The target was a bacterial 4Fe-4S ferredoxin-type domain-containing protein: MARYGLLIDVSRCIGCSGCVVGCKNWHGIPGGEEGRIRLQDMTTGVYPQISRWVFPLMCMQCDYPPCVSVCRYQASYVGSDGIVAVDKDKCVGCELCTFACPYGARVMRNGGKVADSCDFCIERIREGVEPYCVSTCPTGAFVFGDIDDPQSEIFKRIKETKARALKKKFRTKPKVFYAGPDGLRDVLG

The starting binder was a nanobody: QVQLQESGGGLVQAGGSLTLSCAVSGLIHILNLMGWFRQAPGKEREFVAAIKLSTGATYYTDSVKGRFTISRDNAKNTVFLQMNSLKPEDTAVYYCAAAPTVRLTTEYKESDFKYWGQGTQVTVSS

The site centred on the target's Gly128–Glu130 loop. From the binder's CDR3, Arg103 hydrogen-bonded to the backbone of target Glu127, while Leu104 lay against the loop and target Tyr4, Ile125 and Phe144. From CDR2, Lys52 formed salt bridges with target Glu130 and Glu153. Numbering is sequential along each chain and follows no antibody scheme. All structures and binding outcomes here were predicted by computer, not measured.

The first variant was S54Y/T101S/V102I/R103Q. Binder Ser54 had grazed target Arg12, Cys137, Thr139 and Gly140, while Thr101, Val102 and Arg103 lined the central loop. The combination was predicted to be strongly deleterious. It gave no reliable binding pose, and no single mutation could be blamed.

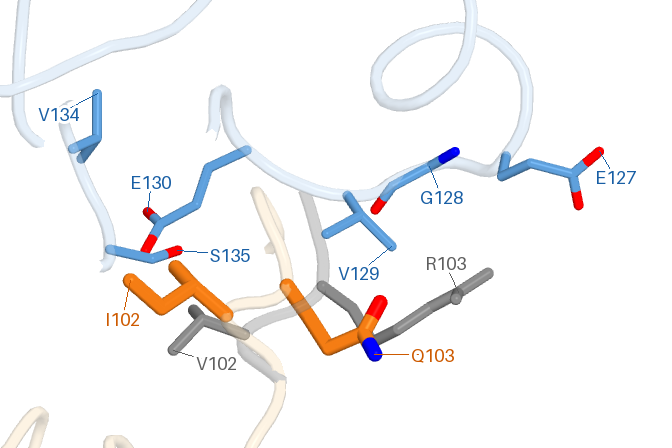
V102I and R103Q are overlaid on the earlier pose near target Glu127–Glu130, with old side chains gray, new ones orange and target residues blue. Here and below, any dashes link polar atoms that lie close in one sampled model; some don't hold up in repeat predictions, and the text doesn't count them.

R103L changed only the arginine, which had bonded to the backbone of target Glu127 and rested on Gly128 and Val129. This too was predicted to be highly deleterious, and the binder could not be placed with confidence. A leucine side chain cannot donate a hydrogen bond, which may explain the loss.

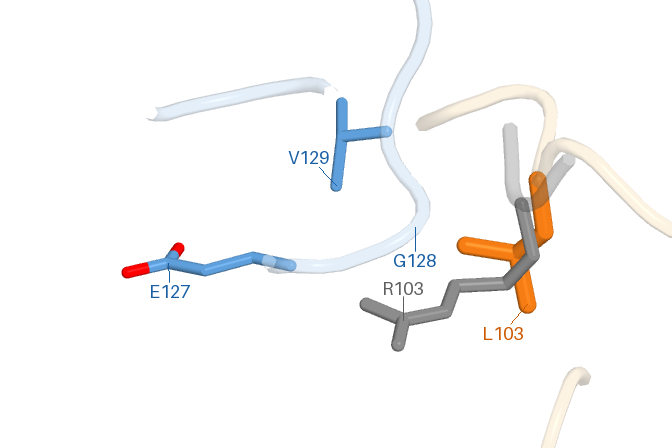
R103L is shown beside target Glu127, Gly128 and Val129.

S54A/R103N/L104F/T106I altered the arginine and its well-packed neighbour Leu104, along with Ser54 and Thr106, which had just brushed target Asp149. The prediction was strongly deleterious, with no dependable pose. Asparagine may be too short to reach where arginine did, though the other mutations confounded that reading.

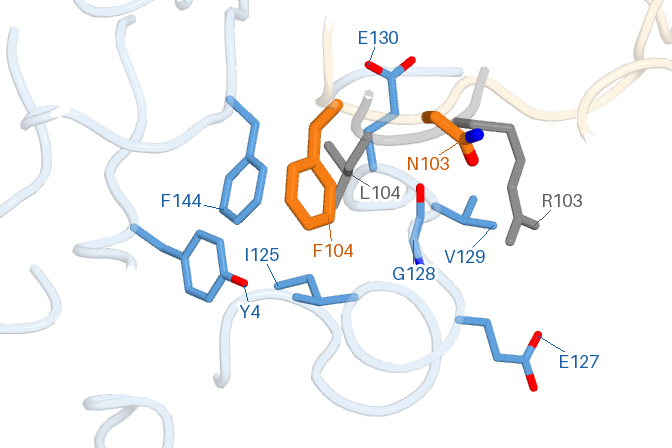
L104F and R103N are shown with target Tyr4, Ile125, Glu127–Glu130 and Phe144.

In CDR1, N32G removed a side chain that only grazed target Ser135. It was predicted to be neutral and was not kept. Gly32 made no persistent contact, suggesting that the asparagine had contributed little.

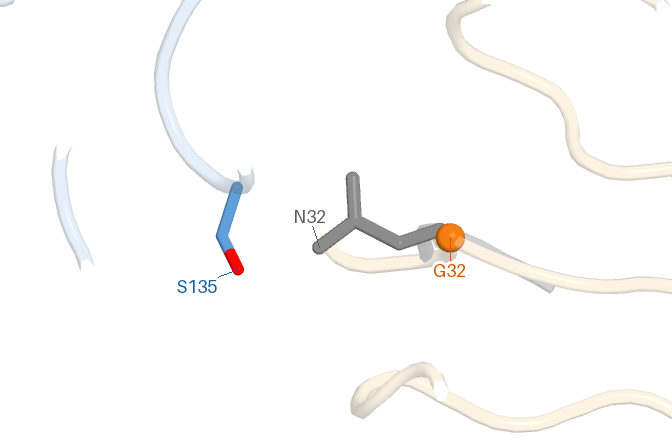
N32G is shown next to target Ser135.

R103G removed the side chain that reached the backbone of target Glu127. A severely deleterious effect was predicted, and no credible pose emerged. Since neither leucine nor glycine could stand in, the arginine's reach and hydrogen bonding probably mattered.

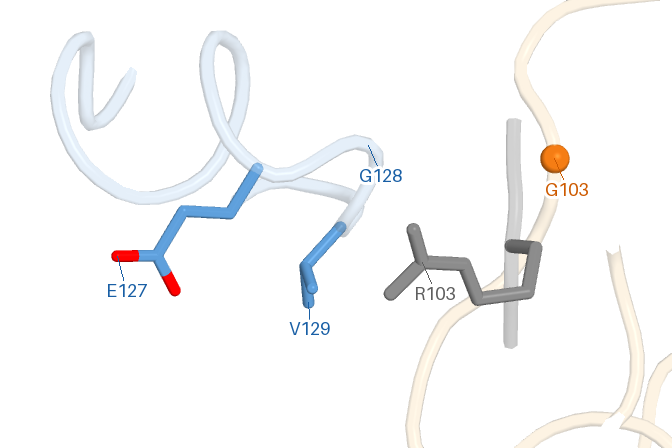
R103G is shown with target Glu127, Gly128 and Val129.

L104D replaced the leucine that nestled among target Tyr4, Ile125, Val129 and Phe144 and paired its backbone with Gly128. The mutation was predicted to be strongly deleterious and left the pose unresolved. Burying a carboxylate in a largely hydrophobic patch, next to target Glu130, was likely costly.

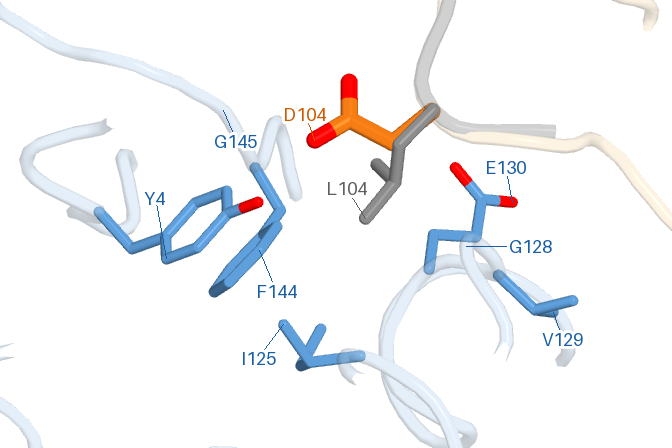
L104D is overlaid on the earlier pose among target Tyr4, Ile125, Gly128–Glu130 and Phe144.

T101I/R103H/L104K/T106W reworked CDR3, including Thr101 on target Val129, the arginine at target Glu127 and the leucine in the hydrophobic patch. Its predicted effect was highly deleterious, again without a trustworthy pose. Losing the arginine and putting a charge in the patch were both plausible causes.

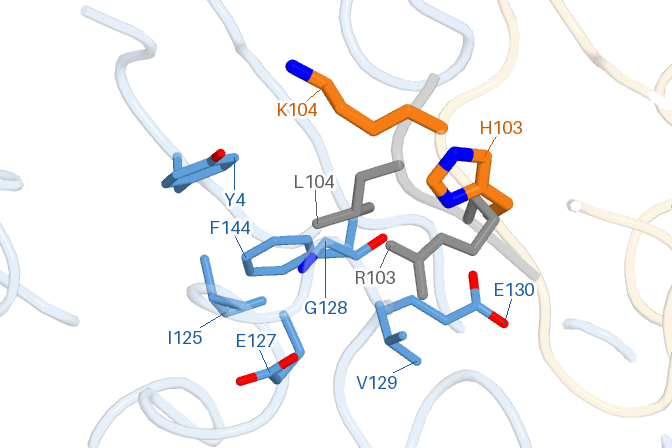
R103H and L104K are overlaid on the earlier pose by target Tyr4, Ile125, Glu127–Glu130 and Phe144.

S54Y/T55Y/V102N/R103W spanned CDR2 and CDR3, where Thr55 had hydrogen-bonded to target Glu153 and Val102 had leaned on Glu130. The set was predicted to be severely deleterious. No pose was reliable enough to show why, although losing Arg103 might have sufficed.

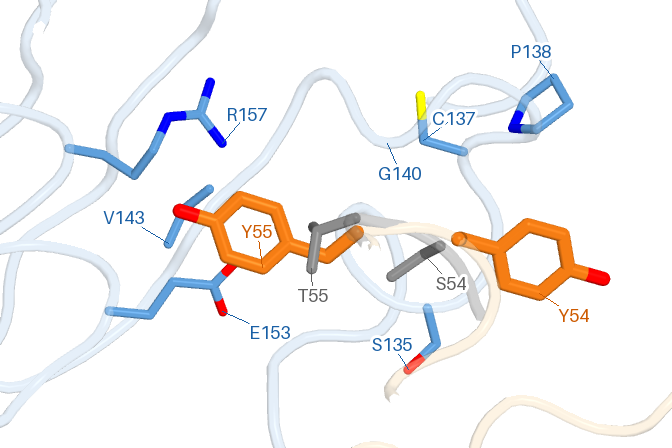
T55Y and S54Y are overlaid on the earlier pose near target Cys137, Pro138, Gly140, Glu153 and Arg157.

N32K returned to the asparagine that skimmed target Ser135. It was predicted to be beneficial, and this variant replaced the starting sequence as the working design. Lys32 hydrogen-bonded to the backbone of Ser135, presumably because its longer side chain could span the gap.

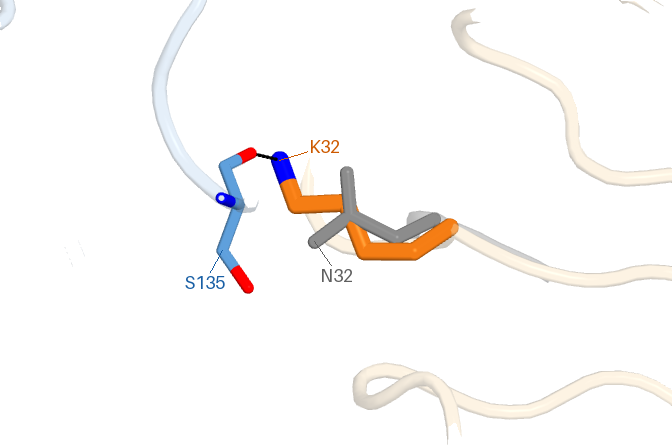
N32K is shown next to target Ser135.

A57R enlarged a CDR2 alanine that sat against target Glu153. The prediction was strongly deleterious, and the binder had no convincing placement. Despite the complementary charge, there may have been too little room for arginine.

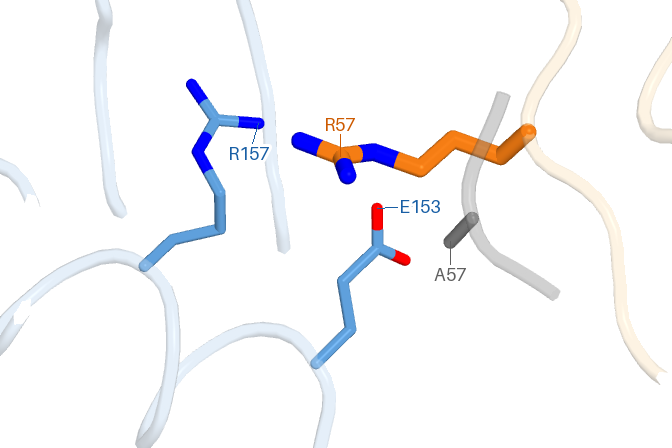
A57R is shown with target Glu153 and Arg157.

Next came K32R/T101S/R103I/T106A. In the working design, Lys32 and Arg103 bonded to the target backbone, Thr101 grazed target Val129 and Thr106 rested on Gln151. Together the mutations were predicted to be highly deleterious. Arg32 kept the bond to target Ser135 and Ser101 still grazed Val129, but Ile103 lost the bond to Glu127 and Ala106 let go of Gln151. The earlier single mutations made position 103 the likeliest cause.

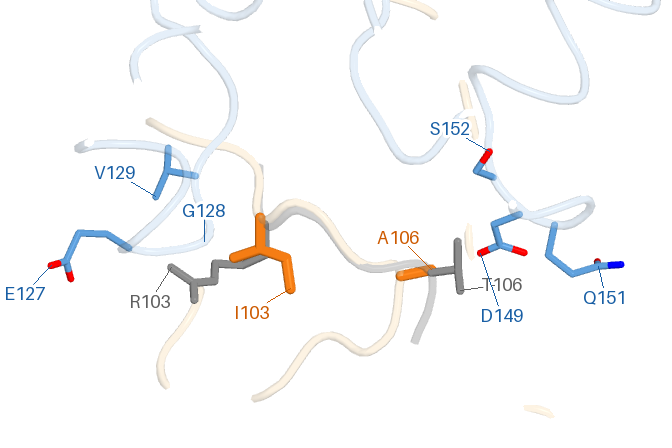
R103I and T106A are shown with target Glu127–Val129, Asp149, Gln151 and Ser152.

I28T/S54N/A57G/T101E involved Ile28, which had no stable contact, Ser54 and Thr101, which touched the target only lightly, and Ala57, which lay on target Glu153. This variant was predicted to be beneficial and became the working design, with Lys32 retained. Asn54 hydrogen-bonded to the backbones of target Val134 and Cys137 and lay against Gly140, while Glu101 formed a salt bridge with target Arg124. Thr28 made no lasting contact, and positions 55 and 57 lost their packing against Glu153. The new polar contacts probably outweighed that loss, but no mutation was tested alone.

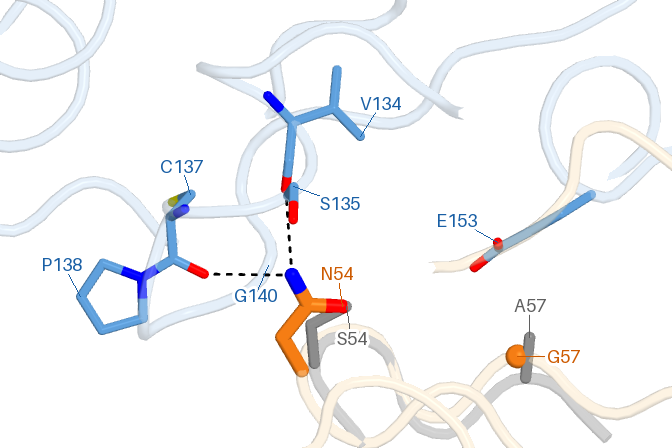
S54N and A57G are shown with target Val134, Ser135, Cys137, Pro138, Gly140 and Glu153.

K114D reversed the charge of a CDR3 residue with no regular target contact. Predicted to be neutral, it was not carried forward. Asp114 did not engage the target either, which probably explained the indifference.

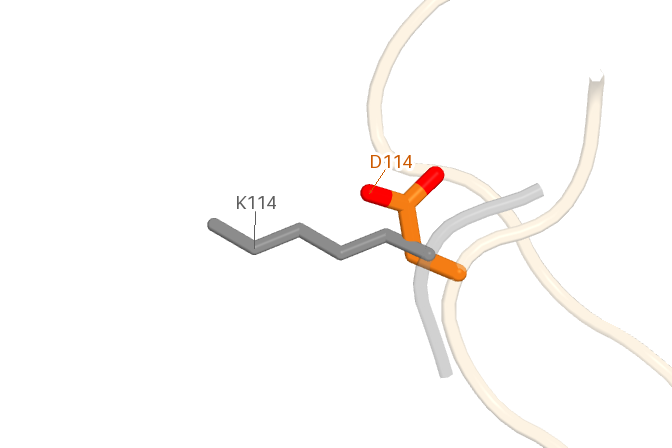
K114D is shown with no target residue close enough to draw.

G57R put arginine in place of the glycine that now only brushed target Glu153. It was predicted to be strongly deleterious. Arg57 did form a salt bridge with Glu153, and Glu101 gained packing on target Val129. However, Thr55 lost its hydrogen bond to Glu153, and Asn54 and Thr106 lost their packing on target Gly140 and Gln151, respectively. Accommodating the large side chain apparently disturbed the surrounding interface.

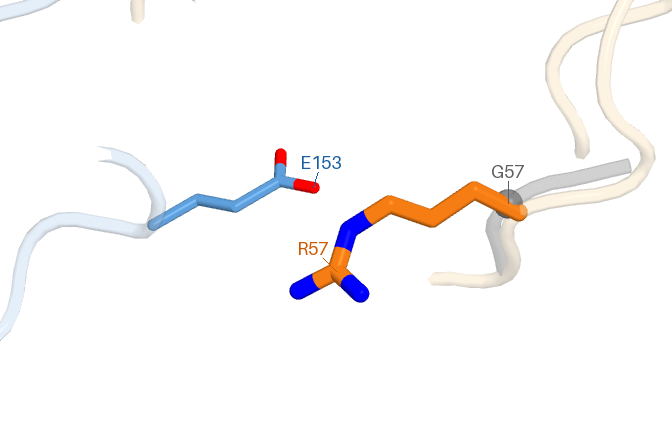
G57R is shown at target Glu153, with the old binder overlaid on the new pose.

P100K replaced a CDR3 proline that had no steady partner on the target. The predicted effect was neutral, and the working design stayed as it was. Lys100 found no partner either, and the loop seemed not to need the proline's rigidity.

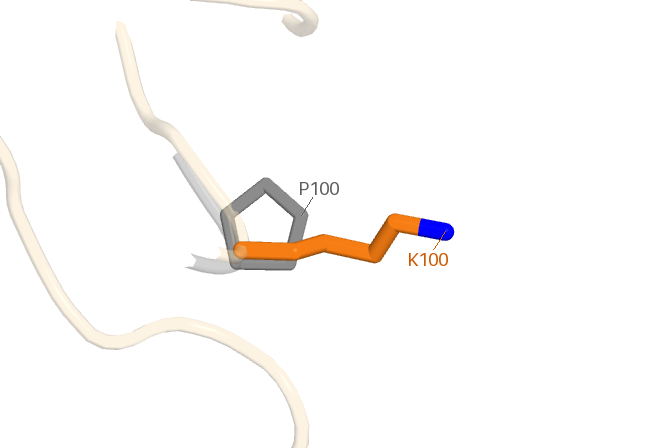
P100K is shown with no target residue near enough to draw.

K52R/N54T/T55V/R103T changed the lysine bridging target Glu130 and Glu153, the threonine bonded to Glu153, and the asparagine and arginine bonded to the target backbone. The outcome was predicted to be severely deleterious. Arg52 kept only the bridge to Glu130, Val55 lay on target Thr139 and Gly140 without a hydrogen bond, and Thr54 and Thr103 made only glancing contact. Binder Lys32 gained a hydrogen bond to target Ser135 but came close to the like-charged Arg124. The lost polar contacts probably drove the decline, though their shares could not be separated.

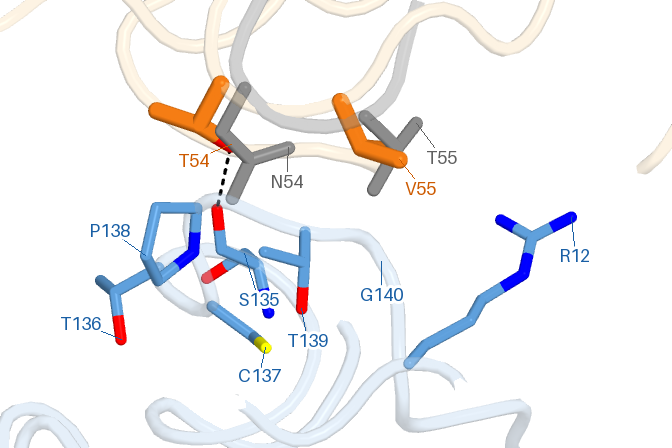
T55V and N54T are shown by target Arg12 and Ser135–Gly140, with the old binder overlaid on the new pose.

The best design overall carried I28T/N32K/S54N/A57G/T101E. It was predicted to bind far better than the start, with moderate confidence in the modelled interface.

Its sequence was: QVQLQESGGGLVQAGGSLTLSCAVSGLTHILKLMGWFRQAPGKEREFVAAIKLNTGGTYYTDSVKGRFTISRDNAKNTVFLQMNSLKPEDTAVYYCAAAPEVRLTTEYKESDFKYWGQGTQVTVSS

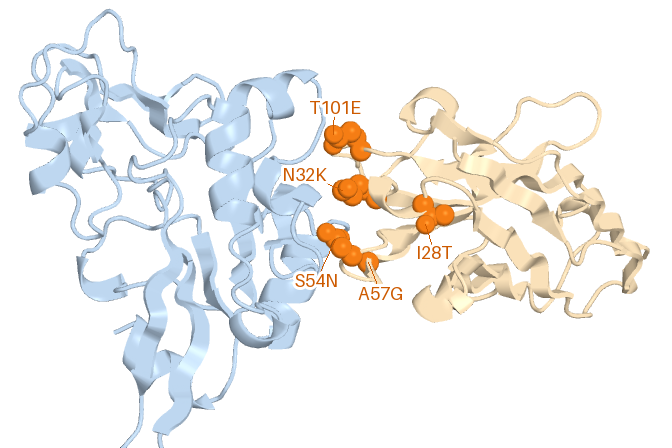
The final complex is shown with the target pale blue, the binder pale orange and side chains that differ from the start as orange spheres.

For this target, the predictions favored a CDR3 anchored on the Gly128–Glu130 loop. That meant arginine at binder position 103 to reach the backbone of target Glu127, and hydrophobic leucine at 104 against target Ile125 and Phe144, with Val102 and Leu104 pairing backbone to backbone with the loop. Around that core they favored polar side chains of suitable length. Lysine at 32 was the only gain isolated to one mutation, although in the final model it rested on target Ser135 without its earlier hydrogen bond. Asn54, at the target's Val134 and Cys137 backbone, and Glu101, opposite Arg124, were supported only as part of a group. The best design also retained Lys52 between target Glu130 and Glu153, Thr55 bonded to Glu153, and Thr106 on Gln151.

The predictions disfavored replacing Arg103, putting a charge at 104, and placing arginine at 57, where small residues fitted. The mutations tried at 100 and 114, away from the contact surface, made little difference.